# Reshaping a minibinder for a DUF882 protein

The target is a DUF882 domain-containing protein from a Geminicoccaceae bacterium, possibly just one domain of it: METEAAPIRIGRRALLARSPAIVAGGLIAASSASHALASPPTGPFPAGVPVPATRPASLLPPTRGVALVQPNTDERLDATYMRDGRADDGALAEINHLMRDWHTGDVIEIDQGLIDLLCTLQHYVGDGRPIEVFSAYRTKKTNDWLRRHGRATAKHSLHIEGMAVDMHIPGVRLRTVRDAARALNAGGVGYYPRSGFVHIDTGPVRYW

The starting minibinder has 79 residues: MRRNRRLKREILKEALRLFPKASKEEIELVKKMIELFFEAYPNADDESVEQFKAFLFRALMFGNVEKMYKKFKEALKAQ

Backbone model:
């Protein structure tokens, strides 16, 4: 059964009315943008072999980028933050802005190791698909509110340090993202299948 | 429909179980979104229902139910 031709012939309104997945995807910021990332890392890991538990930064390519979508603000970013081994401060500033506490507007410098983890996941597991960033930096105020209201976060959350992100890669099974993040073993990994996201951080290695 | 009535009840029950400290206002907005979803898509397949559930539960998880309700309504109007 073929479904690809309908969007071309049918106006946006008619298409959305006939497809509940498109509406849900639009609200989840279903990014179809396989934006041009910087050259992906060479040599993917062999199929069926776990990704090494820790990857030194020297194993990453000298040119690195991420494609991010913030569903709560509808912001999109395709940024090359490392060019020929040198950080691009402007691109990093754009990443920090997208990953800010969207409740308060506050910005922090996001941990470089976290950005590198996102780059790695996007390339090897996501095949360049944009990452939906649901929550990254949280002020203490925001984190305390979430904790008081039973929203499964720690008092000393690494989100407060700019070292954690709650994310998903649309089009990739959530458990695949979880397993890849766990195999990288570069920090904590939390699995939230009912809410449709994975938490990753650059703190102590631990899983939940 | 019988299927949709069951799903509406099950989705709300799961939301209350996962988020027992959700406010009365948040739960009322969740109820409204559930009704709007099945009104707009009475024949939604299981995958679409699961995507909708994930959207609802994220809104509760991150404390932005009102904002997500507004975006949901606007997305339905844009159809």
């Amino acid at each position: 059964m073929e479904t690809e031709a309908a969007p071309i012939r049918i106006g946006r309104r008619a298409l959305l009315a006939r497809s509940p997945a498109i509406v849900a995807g639009g609200l989840i910021a279903a990014s179809s943008a396989s934006h041009a990332l910087a050259s992906p890392p060479t040599g993917p890991f062999p199929a069926g072999v776990p990704v090494p538990a820790t990857r030194p930064a020297s194993l990453l390519p000298p040119t690195r980028g991420v494609a991010l979508v913030q569903p709560n603000t509808d912001e999109r970013l395709d940024a090359t933050y490392m060019r020929d081994g040198r950080a691009d401060d402007g691109a990093l500033a754009e990443i920090n802005h997208l990953m800010r506490d969207w409740h308060t507007g506050d910005v922090i410098e996001i941990d470089q190791g976290l950005i590198d983890l996102l780059c790695t996941l996007q390339h090897y597991v996501g095949d360049g698909r944009p990452i939906e960033v649901f929550s990254a930096y949280r002020t203490k105020k925001t984190n305390d509110w979430l904790r008081r209201h039973g929203r499964a976060t720690a008092k000393h959350s690494l989100h407060i340090e700019g070292m954690a992100v709650d994310m998903h890669i649309p089009g990739v099974r959530l458990r695949t993202v979880r397993d890849a993040a766990r195999a990288l073993n570069a920090g904590g990994v939390g699995y939230y299948p009912r809410s449709g996201f994975v938490h990753i951080d650059t703190g102590p290695v631990r899983y939940w | 429909m019988r299927r949709n009535r069951r799903l509406k009840r099950e989705i709300l029950k799961e939301a209350l179980r996962l988020f027992p400290k959700a406010s009365k206002e948040e739960i009322e907005l969740v109820k409204k979104m559930i009704e709007l979803f099945f009104e707009a898509y009475p024949n939604a397949d299981d995958e679409s229902v699961e995507q909708f559930k994930a959207f609802l539960f994220r809104a509760l998880m991150f404390g932005n139910v009102e904002k997500m309700y507004k975006k949901f309504k606007e997305a339905l109007k844009a159809q």

At the site, the binder's third helix lies against a partly aromatic patch that includes target F134 and F197. Target R151 and R194 add positive charge nearby, while the binder's fourth helix meets target N72, D74 and W102. Nobody has measured binding here: every structure and outcome is a computational prediction.

1. The Q79->E variant is predicted to leave the binder about as able to bind the target. The binder's last residue only grazes target A17, as either glutamine or glutamate, so the new charge seems to have little to act on. The starting sequence remains the current lead.

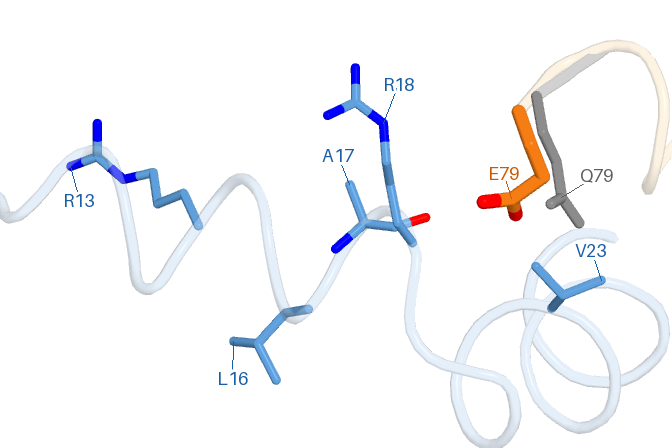
Q79->E near target A17 and R18, with the old side chain gray, the new one orange and target residues blue. In every panel, a dashed line is a polar contact in that particular model; a bond that most other predictions lack is treated as absent in the text.

2. With R58->L and K67->L, predicted recognition of the target is far poorer than in the current lead. In helix 3, R58 had rested against target F134 and S195 and hydrogen-bonded to the S195 backbone. In helix 4, K67 had bonded to the backbone of target N72. Leucine side chains cannot make such bonds, but the variant has no reliable placement, and either change could be responsible. Both are dropped.

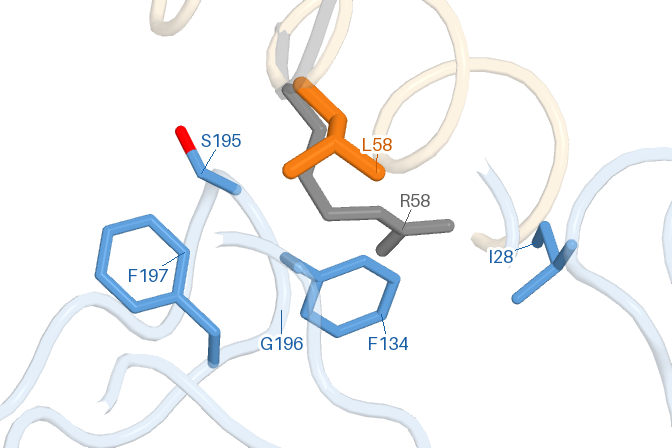
R58->L near target F134, S195 and F197, with the variant laid onto the earlier pose.

3. Introduced into this binder, F62->L is expected to be roughly neutral. The helix 3 phenylalanine touched target W102, F134, S135, D166 and F197. Leucine keeps F134 and a backbone hydrogen bond to target H103. Binder M61 also loses target R151, but binder K67 and M68 settle against target N72, perhaps compensating. The current lead stays.

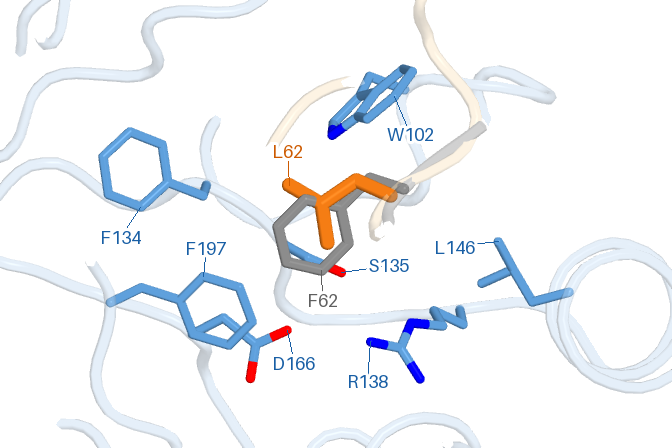
F62->L among target W102, F134, S135 and F197.

4. R17->E, A22->L and K71->E are together predicted to leave the binder much less able to bind. R17 in helix 1 sat near the like-charged target R194, and loop residue A22 skimmed target R151. K71 in helix 4 formed a salt bridge with target D74, which glutamate would be expected to repel. That is a plausible culprit, though the changes are not separated and no dependable complex emerges. None is kept.

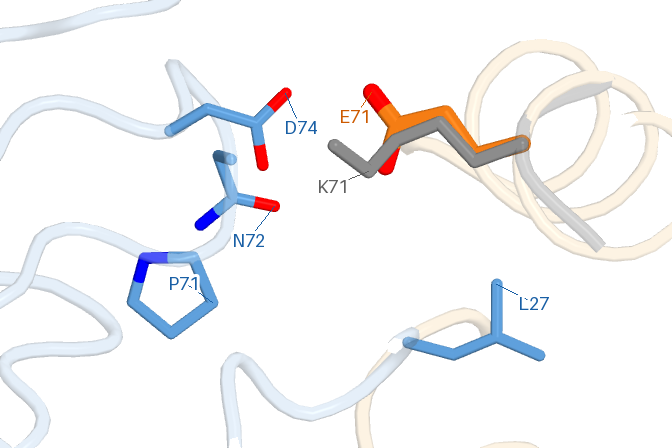
K71->E near target N72 and D74, with the variant laid onto the earlier pose.

5. In the F57->H variant, modelled recognition improves over the current lead. Both rings lie against target R194 and S195 from helix 3, but histidine adds a hydrogen bond to the R194 backbone. A ring with polar atoms probably suits this polar edge better. The binder shifts, and its M61 lets go of target R151. This design becomes the current lead.

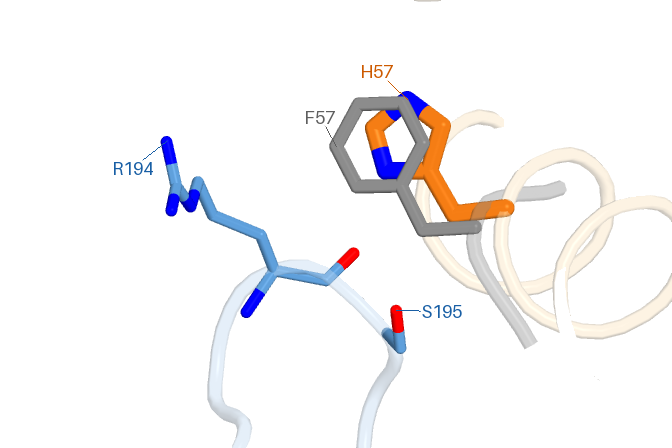
F57->H beside target R194 and S195.

6. Pairing L60->I with F62->T is a large predicted setback. L60 had hydrogen-bonded through its backbone to target R151, while F62 covered the patch around target F134 and F197. Threonine offers much less hydrophobic surface, and both newcomers branch close to the backbone, which may unsettle helix 3. With no trustworthy complex, these remain guesses, and the pair is discarded.

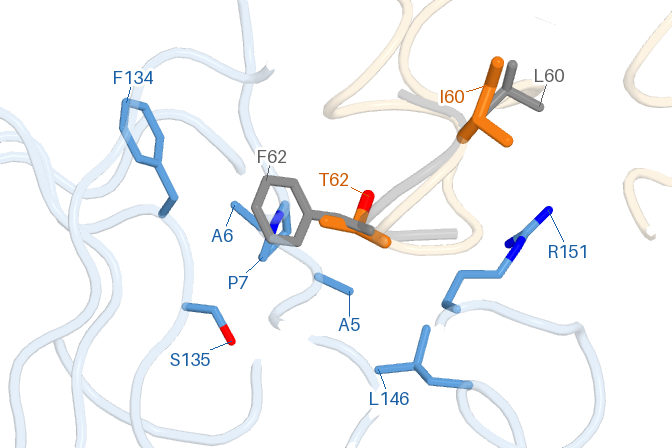
F62->T and L60->I with target F134, S135 and R151.

7. The variant with L18->E, F55->Q and F62->L is predicted to bind better than the current lead. In helix 1, a simple contact with target R194 becomes a salt bridge. Position 55 has no lasting target contact either way, and L62 lies against target F134, S135 and F197. As the binder moves, its E26 reaches target W145, its N64 bonds to target H103, and its H57 switches its hydrogen bond to target S195. F62->L alone was neutral in an earlier background, so the salt bridge is an attractive but unproven explanation. All three enter the current lead.

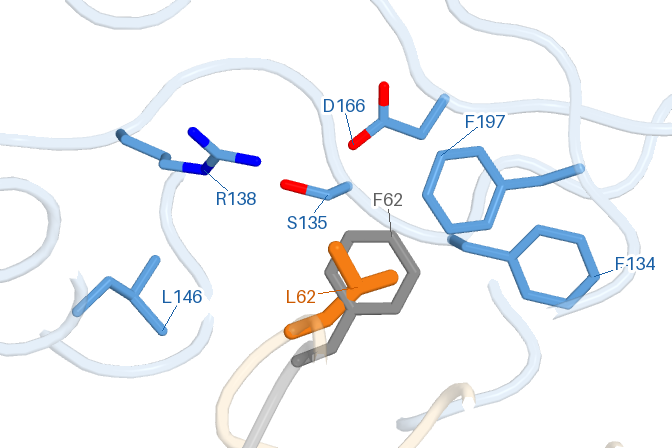
F62->L near target F134, S135 and F197.

8. With E26->W and K53->Q, computed recognition falls far below that of the current lead. E26 in helix 2 touched target W145 and formed a salt bridge with target R151. Tryptophan contacts target W145 and H149 but cannot pair with the charge. In the shifted complex, binder L60 also loses its bond to R151, and binder H57 loses target R194 and S195. Position 53 stays off the interface, which points toward position 26 without proving it. Neither change survives.

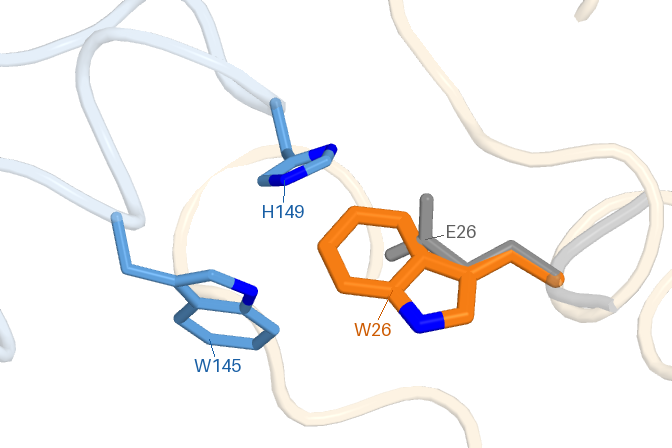
E26->W beside target W145 and H149, with the old binder laid onto the new pose.

9. Introduced together, L29->K and K67->L are a predicted improvement. Position 29, in helix 2, makes no consistent target contact. L67 lies against target N72 and W102 as the lysine had come to do, and its nonpolar side chain may suit the tryptophan better. The binder shifts, and its N64 trades a hydrogen bond with target N72 for one to the target F134 backbone. Credit cannot be divided, but leucine is tolerated here, casting more suspicion on R58->L in design 2. The pair joins the current lead.

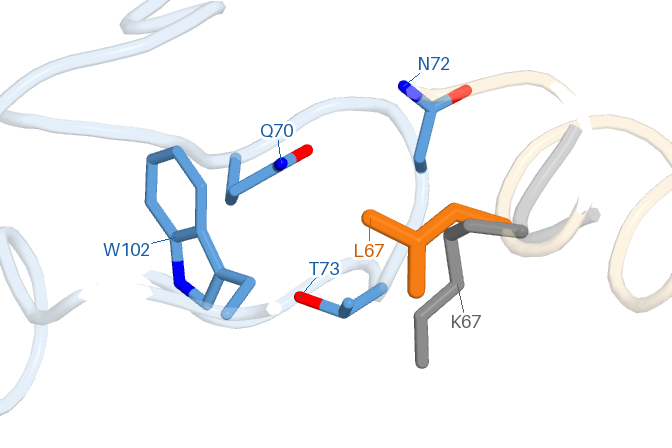
K67->L near target N72 and W102, with the old binder laid onto the new pose.

10. The E26->D variant is expected to be far less able to bind. Aspartate keeps the charge but is one carbon shorter: the salt bridge to target R151 disappears, and target W145 is only brushed. A new backbone hydrogen bond between binder A22 and target H149 does not make up for it. This single change suggests that reach matters, and E26 stays.

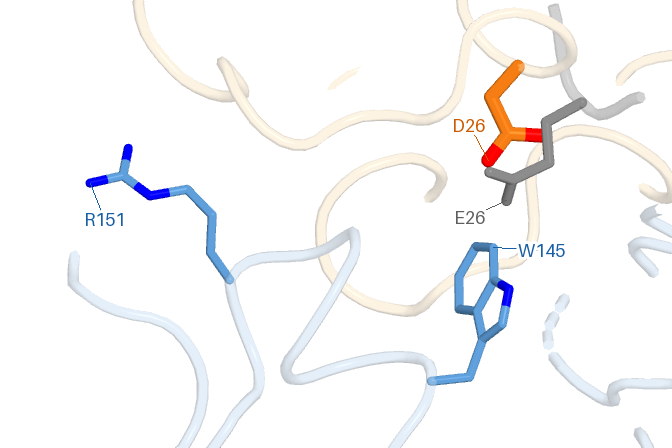
E26->D with target W145 and R151.

11. In the S48->A variant, predicted recognition about equals that of the current lead. This helix 3 position touched target P20 at the start, but now neither serine nor alanine holds a contact. The binder shifts, yet the hydroxyl seems dispensable. The change is not adopted.

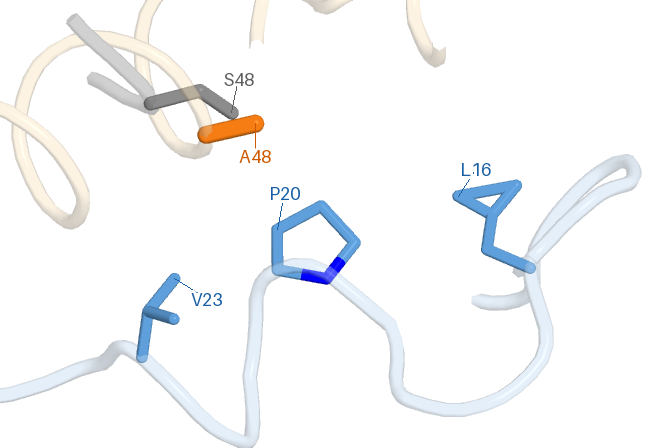
S48->A with target L16, P20 and V23.

12. Combining R58->A, L60->I and L67->E is a severe setback for modelled binding. Alanine removes the long side chain that touched target F134, S195 and F197 and bonded to the S195 backbone. Isoleucine alters the residue whose backbone held target R151, and glutamate brings charge to the spot beside target W102. Any of these could hurt, and the binder cannot be placed with certainty. All are dropped.

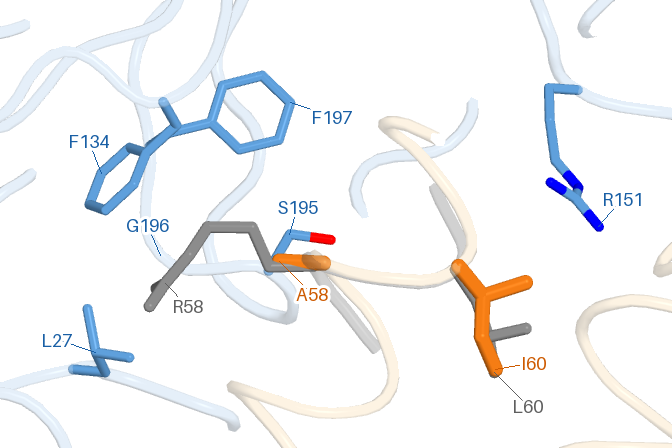
R58->A and L60->I near target F134, R151 and S195, with the variant laid onto the earlier pose.

13. Y41->F is expected to leave binding about the same. This loop tyrosine only just reached target I10 and R12. After a shift, phenylalanine sits against target R18 and V23 instead, with no apparent benefit. The current lead stands.

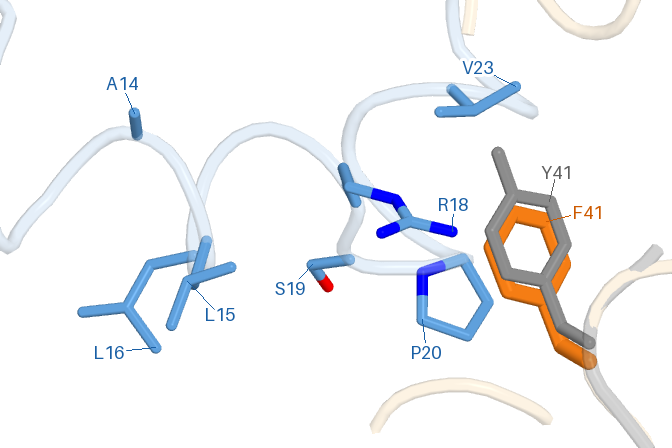
Y41->F near target R18 and V23.

14. With Y41->F and S48->A together, expected recognition is level with the current lead. The binder moves so that F41 meets target P20 and V23, and A48 also touches P20. These nonpolar pairings look reasonable, but the shifting partners suggest that this early stretch of the target offers little firm grip. Neither change is kept.

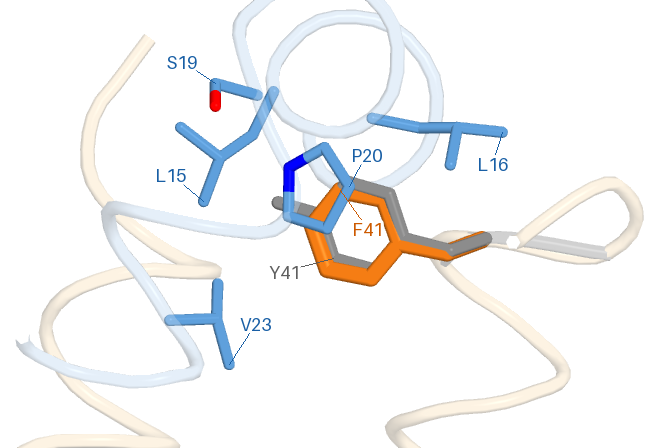
Y41->F near target P20 and V23, with the old binder laid onto the new pose.

15. Introduced together, E26->Q and M61->I are a major predicted setback. Glutamine preserves the length of E26 but not the charge that paired with target R151. In helix 3, isoleucine replaces a flexible methionine lying against target F197. No credible complex results, so although lost charge fits the other position 26 variants, M61->I may contribute too. Both are rejected.

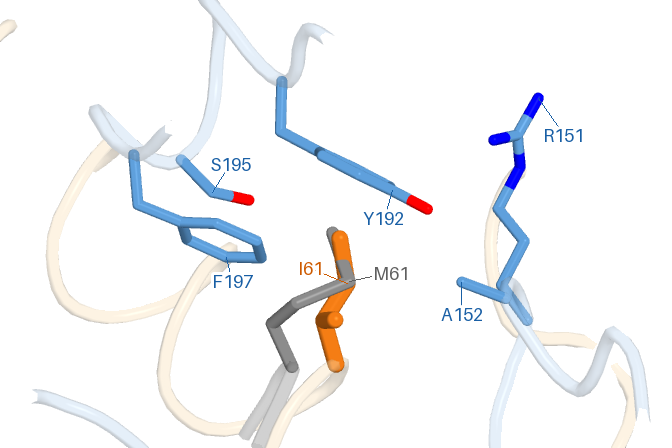
M61->I near target Y192 and F197.

16. The Q51->L variant is predicted to bind about as well as the current lead. The helix 3 glutamine made glancing contact with target I22, and after a shift leucine finds no regular partner. The extra hydrophobic surface seems to go unused, so Q51 stays.

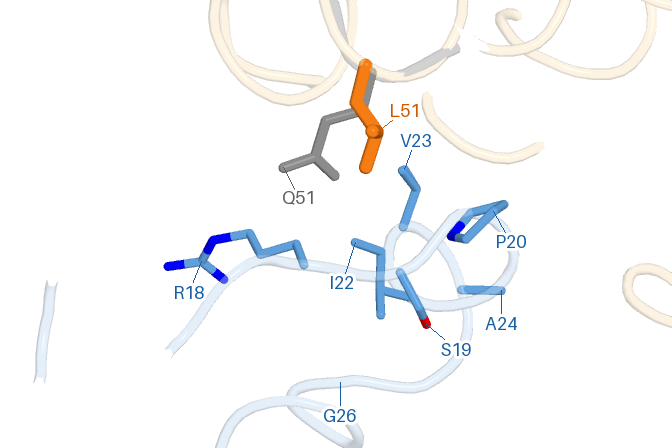
Q51->L with target P20, I22 and V23.

The best design overall is design 9, carrying L18->E, L29->K, F55->Q, F57->H, F62->L and K67->L. It is predicted to bind far better than the start, with a confidently modelled interface: MRRNRRLKREILKEALREFPKASKEEIEKVKKMIELFFEAYPNADDESVEQFKAQLHRALMLGNVELMYKKFKEALKAQ

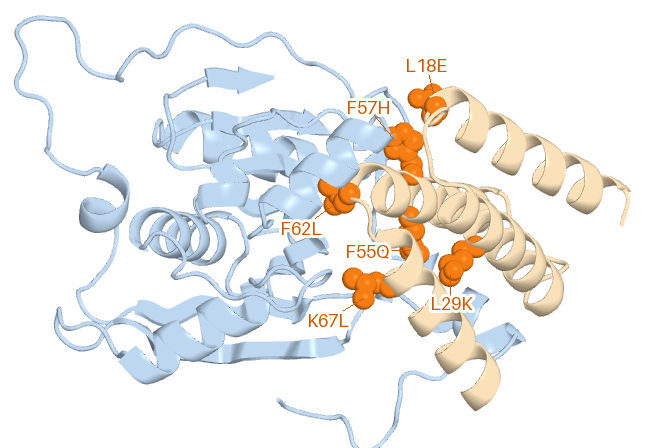
The whole final complex, with the target pale blue, the binder pale orange and side chains that differ from the start as orange spheres.

So what does this target want? The predictions favor a hydrophobic center with well-placed polar partners around it. Binder M61 and a leucine or phenylalanine at 62 cover the patch around target F134 and F197, while L67 lies against target W102. Histidine is preferred over phenylalanine at binder position 57, where it can hydrogen-bond at target R194 or S195.

They also favor acids facing the target's arginines. Binder E26 appears to need its full length, and probably its charge, to hold target R151, and binder E14 and E18 pair with target R194. Binder R58, L60 and K71 look worth keeping for their bonds to target S195, R151 and D74, though each was only changed alongside other residues.

The predictions argue against shortening binder E26 and, less conclusively, against removing its charge, shrinking R58, putting isoleucine or threonine at 60 to 62, or placing acids at 67 and 71. The changes tried at binder positions 41, 48, 51 and 79 make little predicted difference.